Antibody Fv substitutions against a FixJ family response regulator

A lone tryptophan near the N-terminus is the only aromatic residue at this site, a patch of loops and helices on a FixJ family two-component response regulator from Burkholderiaceae. All structures and binding outcomes here are computed, and none is measured.

Target sequence: MVWFTLVVDDDAAVRTAIAGLLNSLGWDVRLFASGSEVLRSNIISDAACLITDVRMPDVTGVELHDRIVRQGNAVPTIFITAFPTPDLRATLKKDGVVAIFEKPVDANELADCIDQILGKP

Starting Fv: VH: QITLKESGPTLVKPTQTLTLTCTFSGFSLADLSGFVSWIRQPPGKALEWLASILPLNFKTNNPSLKSRLTVTKDTSKNQVVLTMTNMDPVDTATYYCARAGNNRYQRWAFDIWGQGTLVTVSS VL: DIQMTQSPSSLSTSVGDRVTITCRASQDIRSYLAWYQQKPGKAPKLLIYAASNLQSGVASRFSGSGSGTDFTFTISSLQPEDVATYFCQQARLVPLTFGQGTKLEIK

Predicted complex (target, then binder):
């Protein structure tokens, strides 16, 4: 059974950058360009952690998280966003959300967060 | 050697709030990865998962118990605390705290259990 | 919620016999299944995780198999110390759910 992190962002450059960081930390990564693709994949229960953009076409990161929780998937969620407003932080103050990072994501802060929730792979 | 121990009242009256504490020994809660969970077992019945918490306040609760449950942690005391409101005789059970293993493949499989504490809810 | 149904509810057999217990999930849980042993007045002990992986320190006579919805737990040669109740648990979706148990006794 392979334990991996999920990365969801409609921006390919962001997906690649985060995947590179997580791979360098020893984590397997599965990449998705949209929340709809994640929901259709049926692999959420296999994931150690979800890293998702907030703003995405169609299914937003918040909608994705809410649907995952309704499905009974207890996966720690990290949001990334270009605009971490106080209103957004209030909206994301819910069970299952472990962190919110501003883009561009600080590699050391993300690595520390992953280590705290998952330990080493 | 990691051990967990439940402590708290053994007798509670209906409508009262139950507070149970899980204390870790041989390990710092600040260093724990994975889930710490509360699980109960009514006499002669199946285990029922109640709630879980991770270090960064990741929490998840059994929906059937809705908002009766609160789980918190105090890393300075090496403790996880369960609070359960509006107790009823049907809540009479042995309450366990348990940890999922530190192996990434053992997520949600509970490899370390406390000895349990029987809580009786009765007038 | 995912319901876990065990069979049989109780079993009486002889030392040295092969014991088989089954567990059925009400929906697909992949291989996210654990097996526990519980003796009277004691906490559960994890035997098998991820359907077929033997937990460290557990005797090799215990084994598990299956995926999807149908799972089997086996004791290859029953020993006197194996008298206990055995439970399955699905580990795929919250709320985590447990089987009602199978009481195992020796004739």
């Amino acid at each position: 059974m392979v334990w991996f992190t999920l990365v969801v962002d409609d921006d390919a450059a962001v997906r690649t950058a985060i995947a590179g960081l997580l791979n360098s930390l020893g984590w397997d990564v599965r990449l998705f360009a949209s929340g709809s693709e994640v929901l259709r994949s049926n692999i959420i229960s296999d994931a150690a952690c979800l890293i998702t953009d907030v703003r995405m076409p169609d299914v937003t990161g918040v909608e994705l998280h809410d649907r995952i929780v309704r499905q009974g998937n207890a996966v720690p969620t990290i949001f990334i966003t270009a605009f971490p407003t106080p209103d957004l932080r209030a909206t994301l103050k819910k069970d299952g959300v472990v962190a919110i990072f501003e883009k561009p994501v600080d590699a050391n802060e993300l690595a520390d967060c992953i280590d705290q929730i998952l330990g080493k792979p | 050697q990691i051990t967990l121990k439940e402590s708290g009242p053994t007798l509670v009256k209906p409508t009262q709030t139950l507070t149970l504490t899980c204390t870790f020994s041989g390990f710092s809660l600040a260093d724990l990865s994975g889930f710490v969970s509360w699980i109960r077992q009514p006499p002669g019945k199946a285990l029922e998962w109640l709630a879980s918490i991770l270090p960064l306040n990741f929490k998840t609760n059994n929906p059937s118990l809705k908002s009766r449950l609160t789980v918190t942690k105090d890393t300075s005391k090496n403790q996880v605390v369960l609070t359960m409101t509006n107790m009823d005789p049907v809540d009479t059970a042995t309450y366990y705290c348990a940890r999922a293993g530190n192996n990434r493949y053992q997520r949600w499989a509970f490899d370390i259990w406390g000895q349990g504490t029987l809580v009786t809810v009765s007038s | 919620d995912i319901q876990m149904t065990q069979s049989p509810s109780s079993l009486s057999t002889s030392v040295g016999d092969r014991v088989t217990i089954t567990c059925r999930a009400s929906q697909d849980i992949r291989s996210y299944l654990a097996w526990y042993q519980q003796k009277p007045g004691k906490a559960p002990k994890l035997l098998i995780y991820a359907a077929s992986n033997l937990q460290s320190g557990v005797a090799s006579r215990f084994s598990g198999s299956g995926s999807g919805t149908d799972f089997t737990f086996t004791i290859s040669s029953l020993q006197p110390e194996d008298v206990a109740t055995y439970f399955c648990q699905q580990a795929r979706l919250v709320p985590l759910t447990f089987g009602q148990g199978t009481k195992l006794e020796i004739k």

HC and LC mark the binder's heavy and light chains, each numbered sequentially.

The first candidate is HC D31→T + HC N61→H. Neither original residue, in CDR-H1 and CDR-H2 respectively, keeps steady contact with the target. The modelled interface improves, and this becomes the running best. HC H61 hydrogen-bonds to target D95, which also gains a salt bridge from HC K66. HC T31 makes no lasting contact, so histidine is the likelier contributor, though the two are not separated.

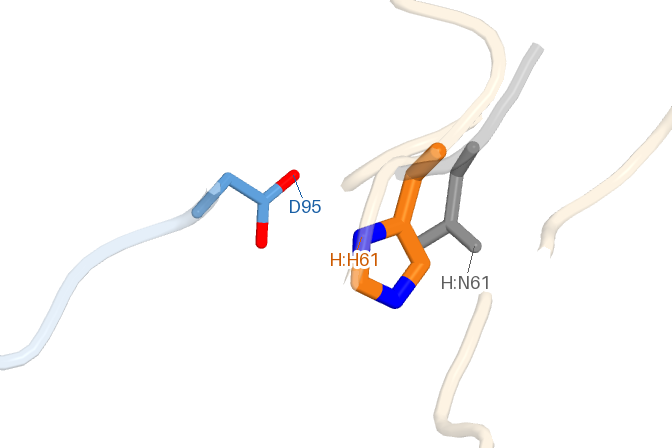
HC N61→H beside target D95, with the old side chain gray, the new one orange and the target blue. Here and below, any dashes link polar atoms that lie close in one sampled model; the text follows the consensus of the predictions, so the two can differ.

LC V94→Y changes a CDR-L3 valine that rests against target G72 and A74 and shares a backbone hydrogen bond with that glycine. It is predicted to be severely damaging and is dropped. No reliable pose emerges, so crowding by the large ring is only a guess.

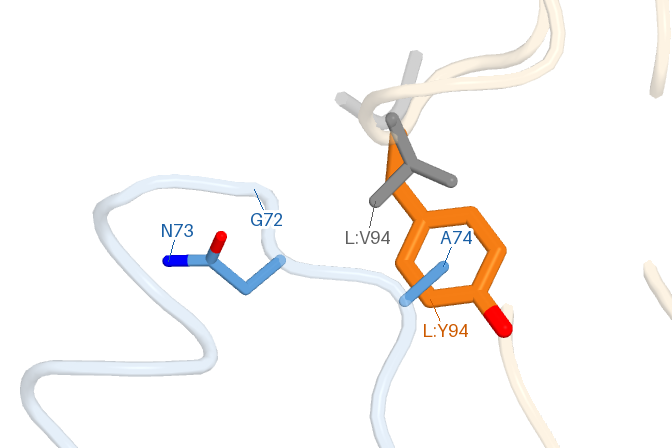
LC V94→Y with target G72, N73 and A74.

LC V94→I replaces the same valine against target G72 and A74. It is predicted to be tolerated, and the running best stands. Isoleucine keeps the packing and backbone bond, although HC F58 loses touch with target V75. A similar branched side chain apparently does the same job.

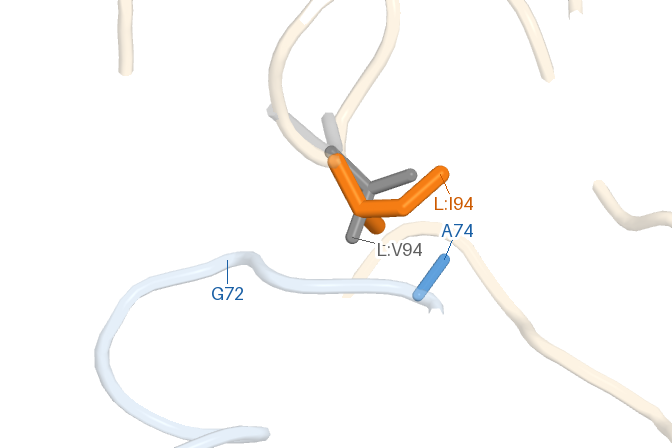
LC V94→I with target G72 and A74.

In HC H61→N + LC Y32→R, the outgoing histidine bonds to target D95, while the CDR-L1 tyrosine touches target M1 and hydrogen-bonds to target D46. The modelled interface deteriorates, and neither substitution is kept. LC R32 forms a salt bridge with target D46 and bonds to the target S45 backbone, but HC N61 only grazes target D95 and the HC K66 salt bridge disappears. Those losses may outweigh the new charge pair.

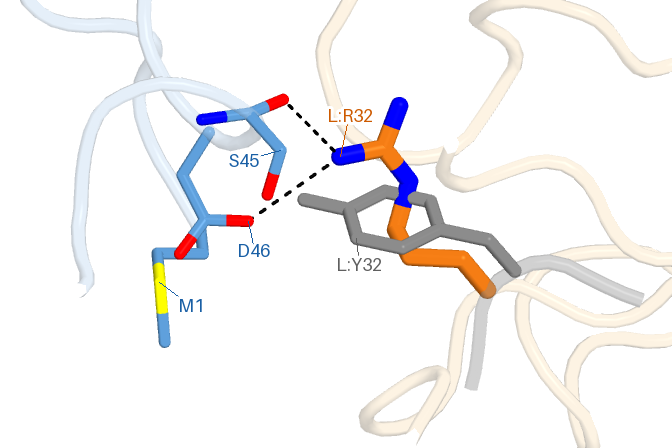
LC Y32→R with target M1, S45 and D46.

HC F58→L + LC Y32→E replaces that tyrosine again, along with a CDR-H2 phenylalanine lying across target A74, V75, P76, G96 and V98. The pair is predicted to be strongly damaging and is discarded. Leucine no longer reaches target A74 or V75, and glutamate puts negative charge beside target D46. LC R92 gains a salt bridge to that aspartate, while LC R30 loses its bond to the target N42 backbone. Repulsion and reduced packing could both contribute.

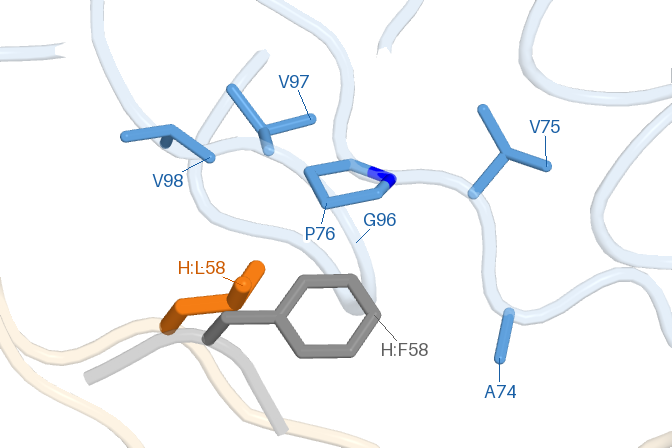
HC F58→L with target A74 to P76 and G96 to V98.

HC F58→Y adds a hydroxyl to the ring on that same largely nonpolar patch. This is predicted to be advantageous and joins the running best. Tyrosine retains the packing, except with target V75, and hydrogen-bonds to the target A74 backbone. HC H61, HC R107 and LC Y32 also gain packing. The hydroxyl probably helps by pairing with a backbone group at the edge of the patch.

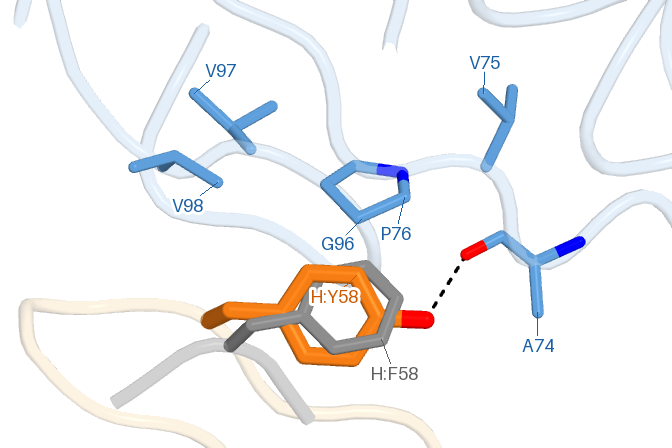
HC F58→Y among target A74, P76, G96 and V98.

Next, HC N57→L + HC H61→N alters two CDR-H2 residues that hydrogen-bond to the target V98 backbone and target D95, respectively. The modelled interface deteriorates sharply, so the running best stays. The replacements merely brush target V97 and D95, and HC Y105 lets go of target M1. Lost hydrogen bonds are a plausible cause, with each substitution's share unknown.

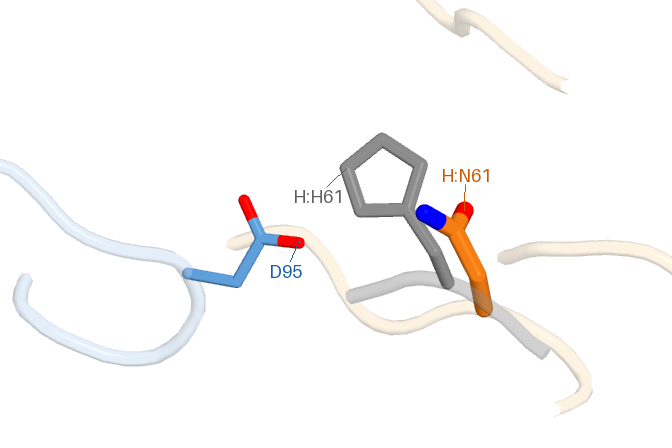
HC H61→N beside target D95.

HC A109→V enlarges a CDR-H3 residue with no stable target contact. The prediction is essentially unchanged, and alanine stays. Valine does not engage the target either, and the loss of a bond from HC Y105 to the target M1 backbone seems to cost little.

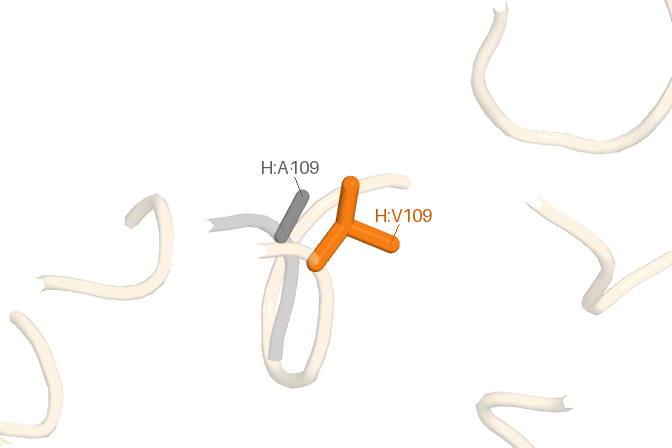
HC A109→V, with no target residue near enough to draw.

HC L32→V + LC R92→Q involves a CDR-H1 leucine that skims target Q116 and a CDR-L3 arginine that lies against target S45 and hydrogen-bonds to it. Predicted to be damaging, the candidate is set aside. Valine has no steady contact, glutamine hardly reaches target S45, and LC Y32 loses packing against target D46. The long arginine may support this polar edge, though the HC change could also matter.

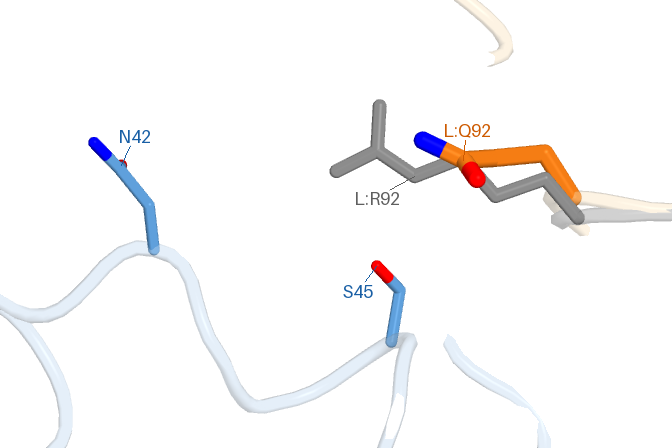
LC R92→Q with target N42 and S45.

HC V36→A + HC Q106→R changes residues in CDR-H1 and CDR-H3, neither in sustained contact with the target. The modelled interface improves, and both enter the running best. The new residues also lack steady contacts. Elsewhere, HC P55 meets target Q116 and HC Y105 loses its bond to target M1. These contacts do not clearly explain the gain, which might reflect loop shape or charge.

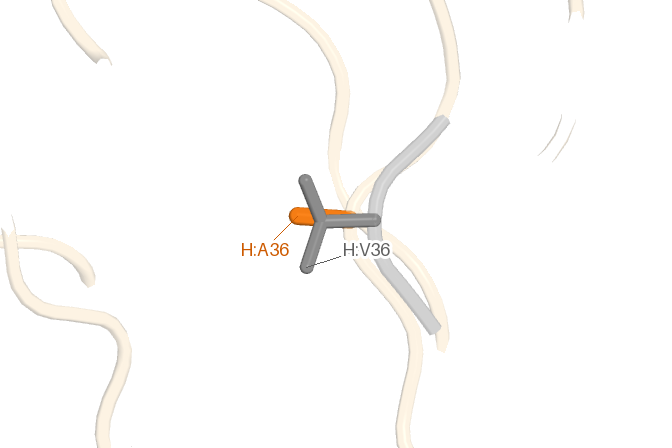
HC V36→A, with no target residue within drawing range.

In HC T60→I + HC R104→K, the CDR-H2 threonine lightly touches target A74 and D95, and the CDR-H3 arginine leans on target W3. The pair is predicted to be tolerated but is not carried forward. Isoleucine settles against both of threonine's neighbours, lysine keeps the tryptophan contact, and HC L54 reaches target I117. Loss of the HC N57 bond to the target V98 backbone may offset the added packing.

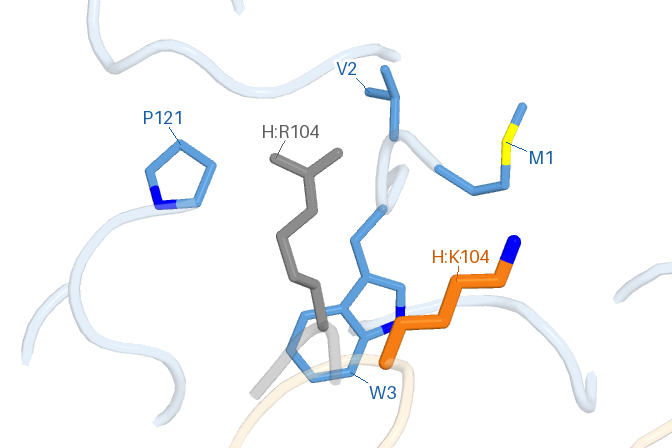
HC R104→K with target M1, V2, W3 and P121.

HC Y58→F + LC R92→K replaces the residues that hydrogen-bond to the target A74 backbone and target S45. The modelled interface deteriorates, leaving the running best in place. Both replacements keep their packing but lose those bonds, and packing by HC R107 and LC Y32 thins. The earlier single substitution at HC 58 suggests that the missing hydroxyl explains at least part of this.

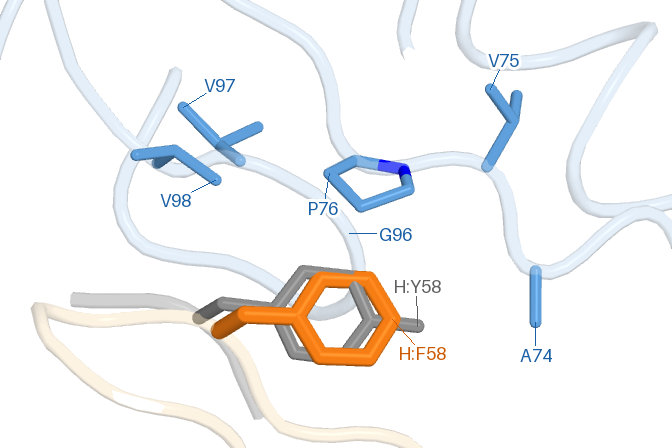
HC Y58→F among target A74, P76, G96 and V98.

HC Y58→V removes the whole ring from target A74, P76, G96 and V98. The substitution is predicted to be tolerated, with no clear gain, so tyrosine stays. Valine touches target G96, V98 and I117. HC P55 moves from target Q116 to I117, LC R92 bonds to target N42, and HC L56 and N57 lose contacts with target V98. The loop seems to find an alternative fit that compensates for the ring and its hydrogen bond.

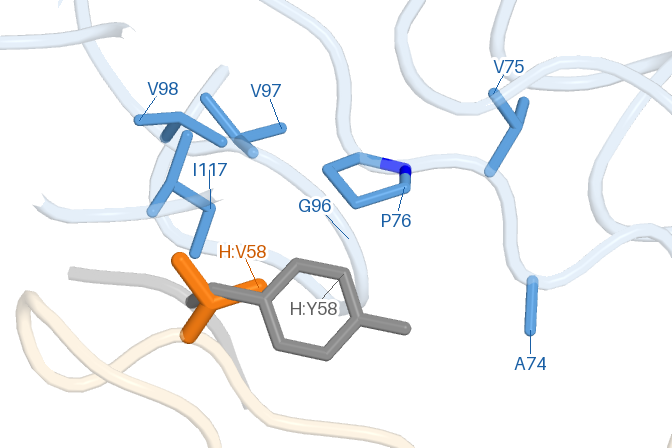
HC Y58→V with target A74, P76, G96, V98 and I117.

HC K59→Y + HC R104→I changes a CDR-H2 lysine paired backbone to backbone with target G96, and the arginine on target W3. This is predicted to be damaging and is not adopted. The backbone bond survives, isoleucine touches target M1 and W3, and HC N102 also meets the tryptophan. However, HC P55 loses packing with target Q116, as does HC R107 with target A48. These indirect losses may be responsible, but neither substitution can be singled out.

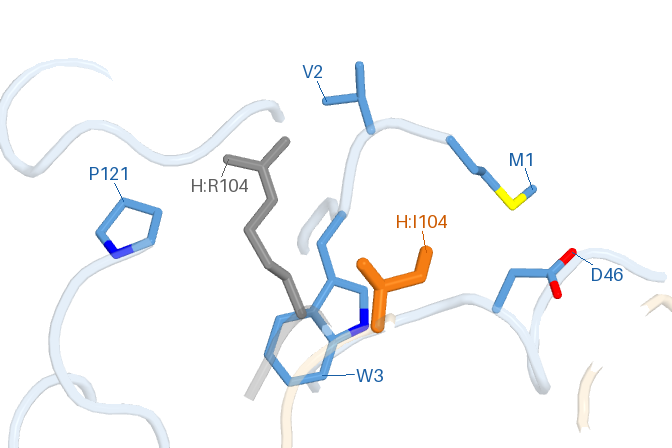
HC R104→I with target M1, V2, W3, D46 and P121.

The best design overall carries HC D31→T + HC V36→A + HC F58→Y + HC N61→H + HC Q106→R, with LC unchanged. Its interface is modelled confidently and is predicted to be far better than the starting one.

Final Fv: VH: QITLKESGPTLVKPTQTLTLTCTFSGFSLATLSGFASWIRQPPGKALEWLASILPLNYKTHNPSLKSRLTVTKDTSKNQVVLTMTNMDPVDTATYYCARAGNNRYRRWAFDIWGQGTLVTVSS VL: DIQMTQSPSSLSTSVGDRVTITCRASQDIRSYLAWYQQKPGKAPKLLIYAASNLQSGVASRFSGSGSGTDFTFTISSLQPEDVATYFCQQARLVPLTFGQGTKLEIK

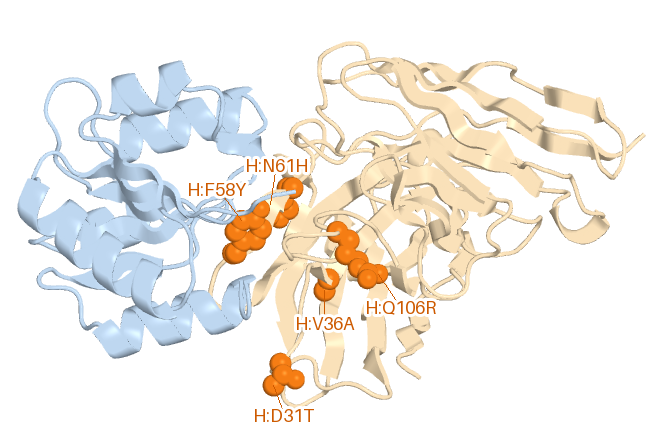
The final complex, with the target pale blue, the binder pale orange and the substituted side chains as orange spheres.

The predictions favor a CDR-H2 that follows the target backbone, with HC N57 and K59 bonding to target V98 and G96, and HC H61 and framework K66 engaging target D95. At HC 58, tyrosine combines nonpolar packing with a hydrogen bond and outperforms phenylalanine, although valine does about as well through different contacts. HC R104 and R107 lay long side chains against target W3, and lysine appears acceptable at HC 104. The favored design also keeps HC A36 and R106, for reasons that remain unclear.

On the LC side, the predictions favor hydrogen-bond donors and positive charge around target S45 and D46, supplied by LC R30, Y32 and R92, and valine or isoleucine at LC 94 against target G72 and A74. They disfavor tyrosine at LC 94. On the weaker evidence of paired substitutions, they also disfavor an acidic residue beside target D46, leucine at HC 58, and giving up the hydrogen bonds to target D95 or S45.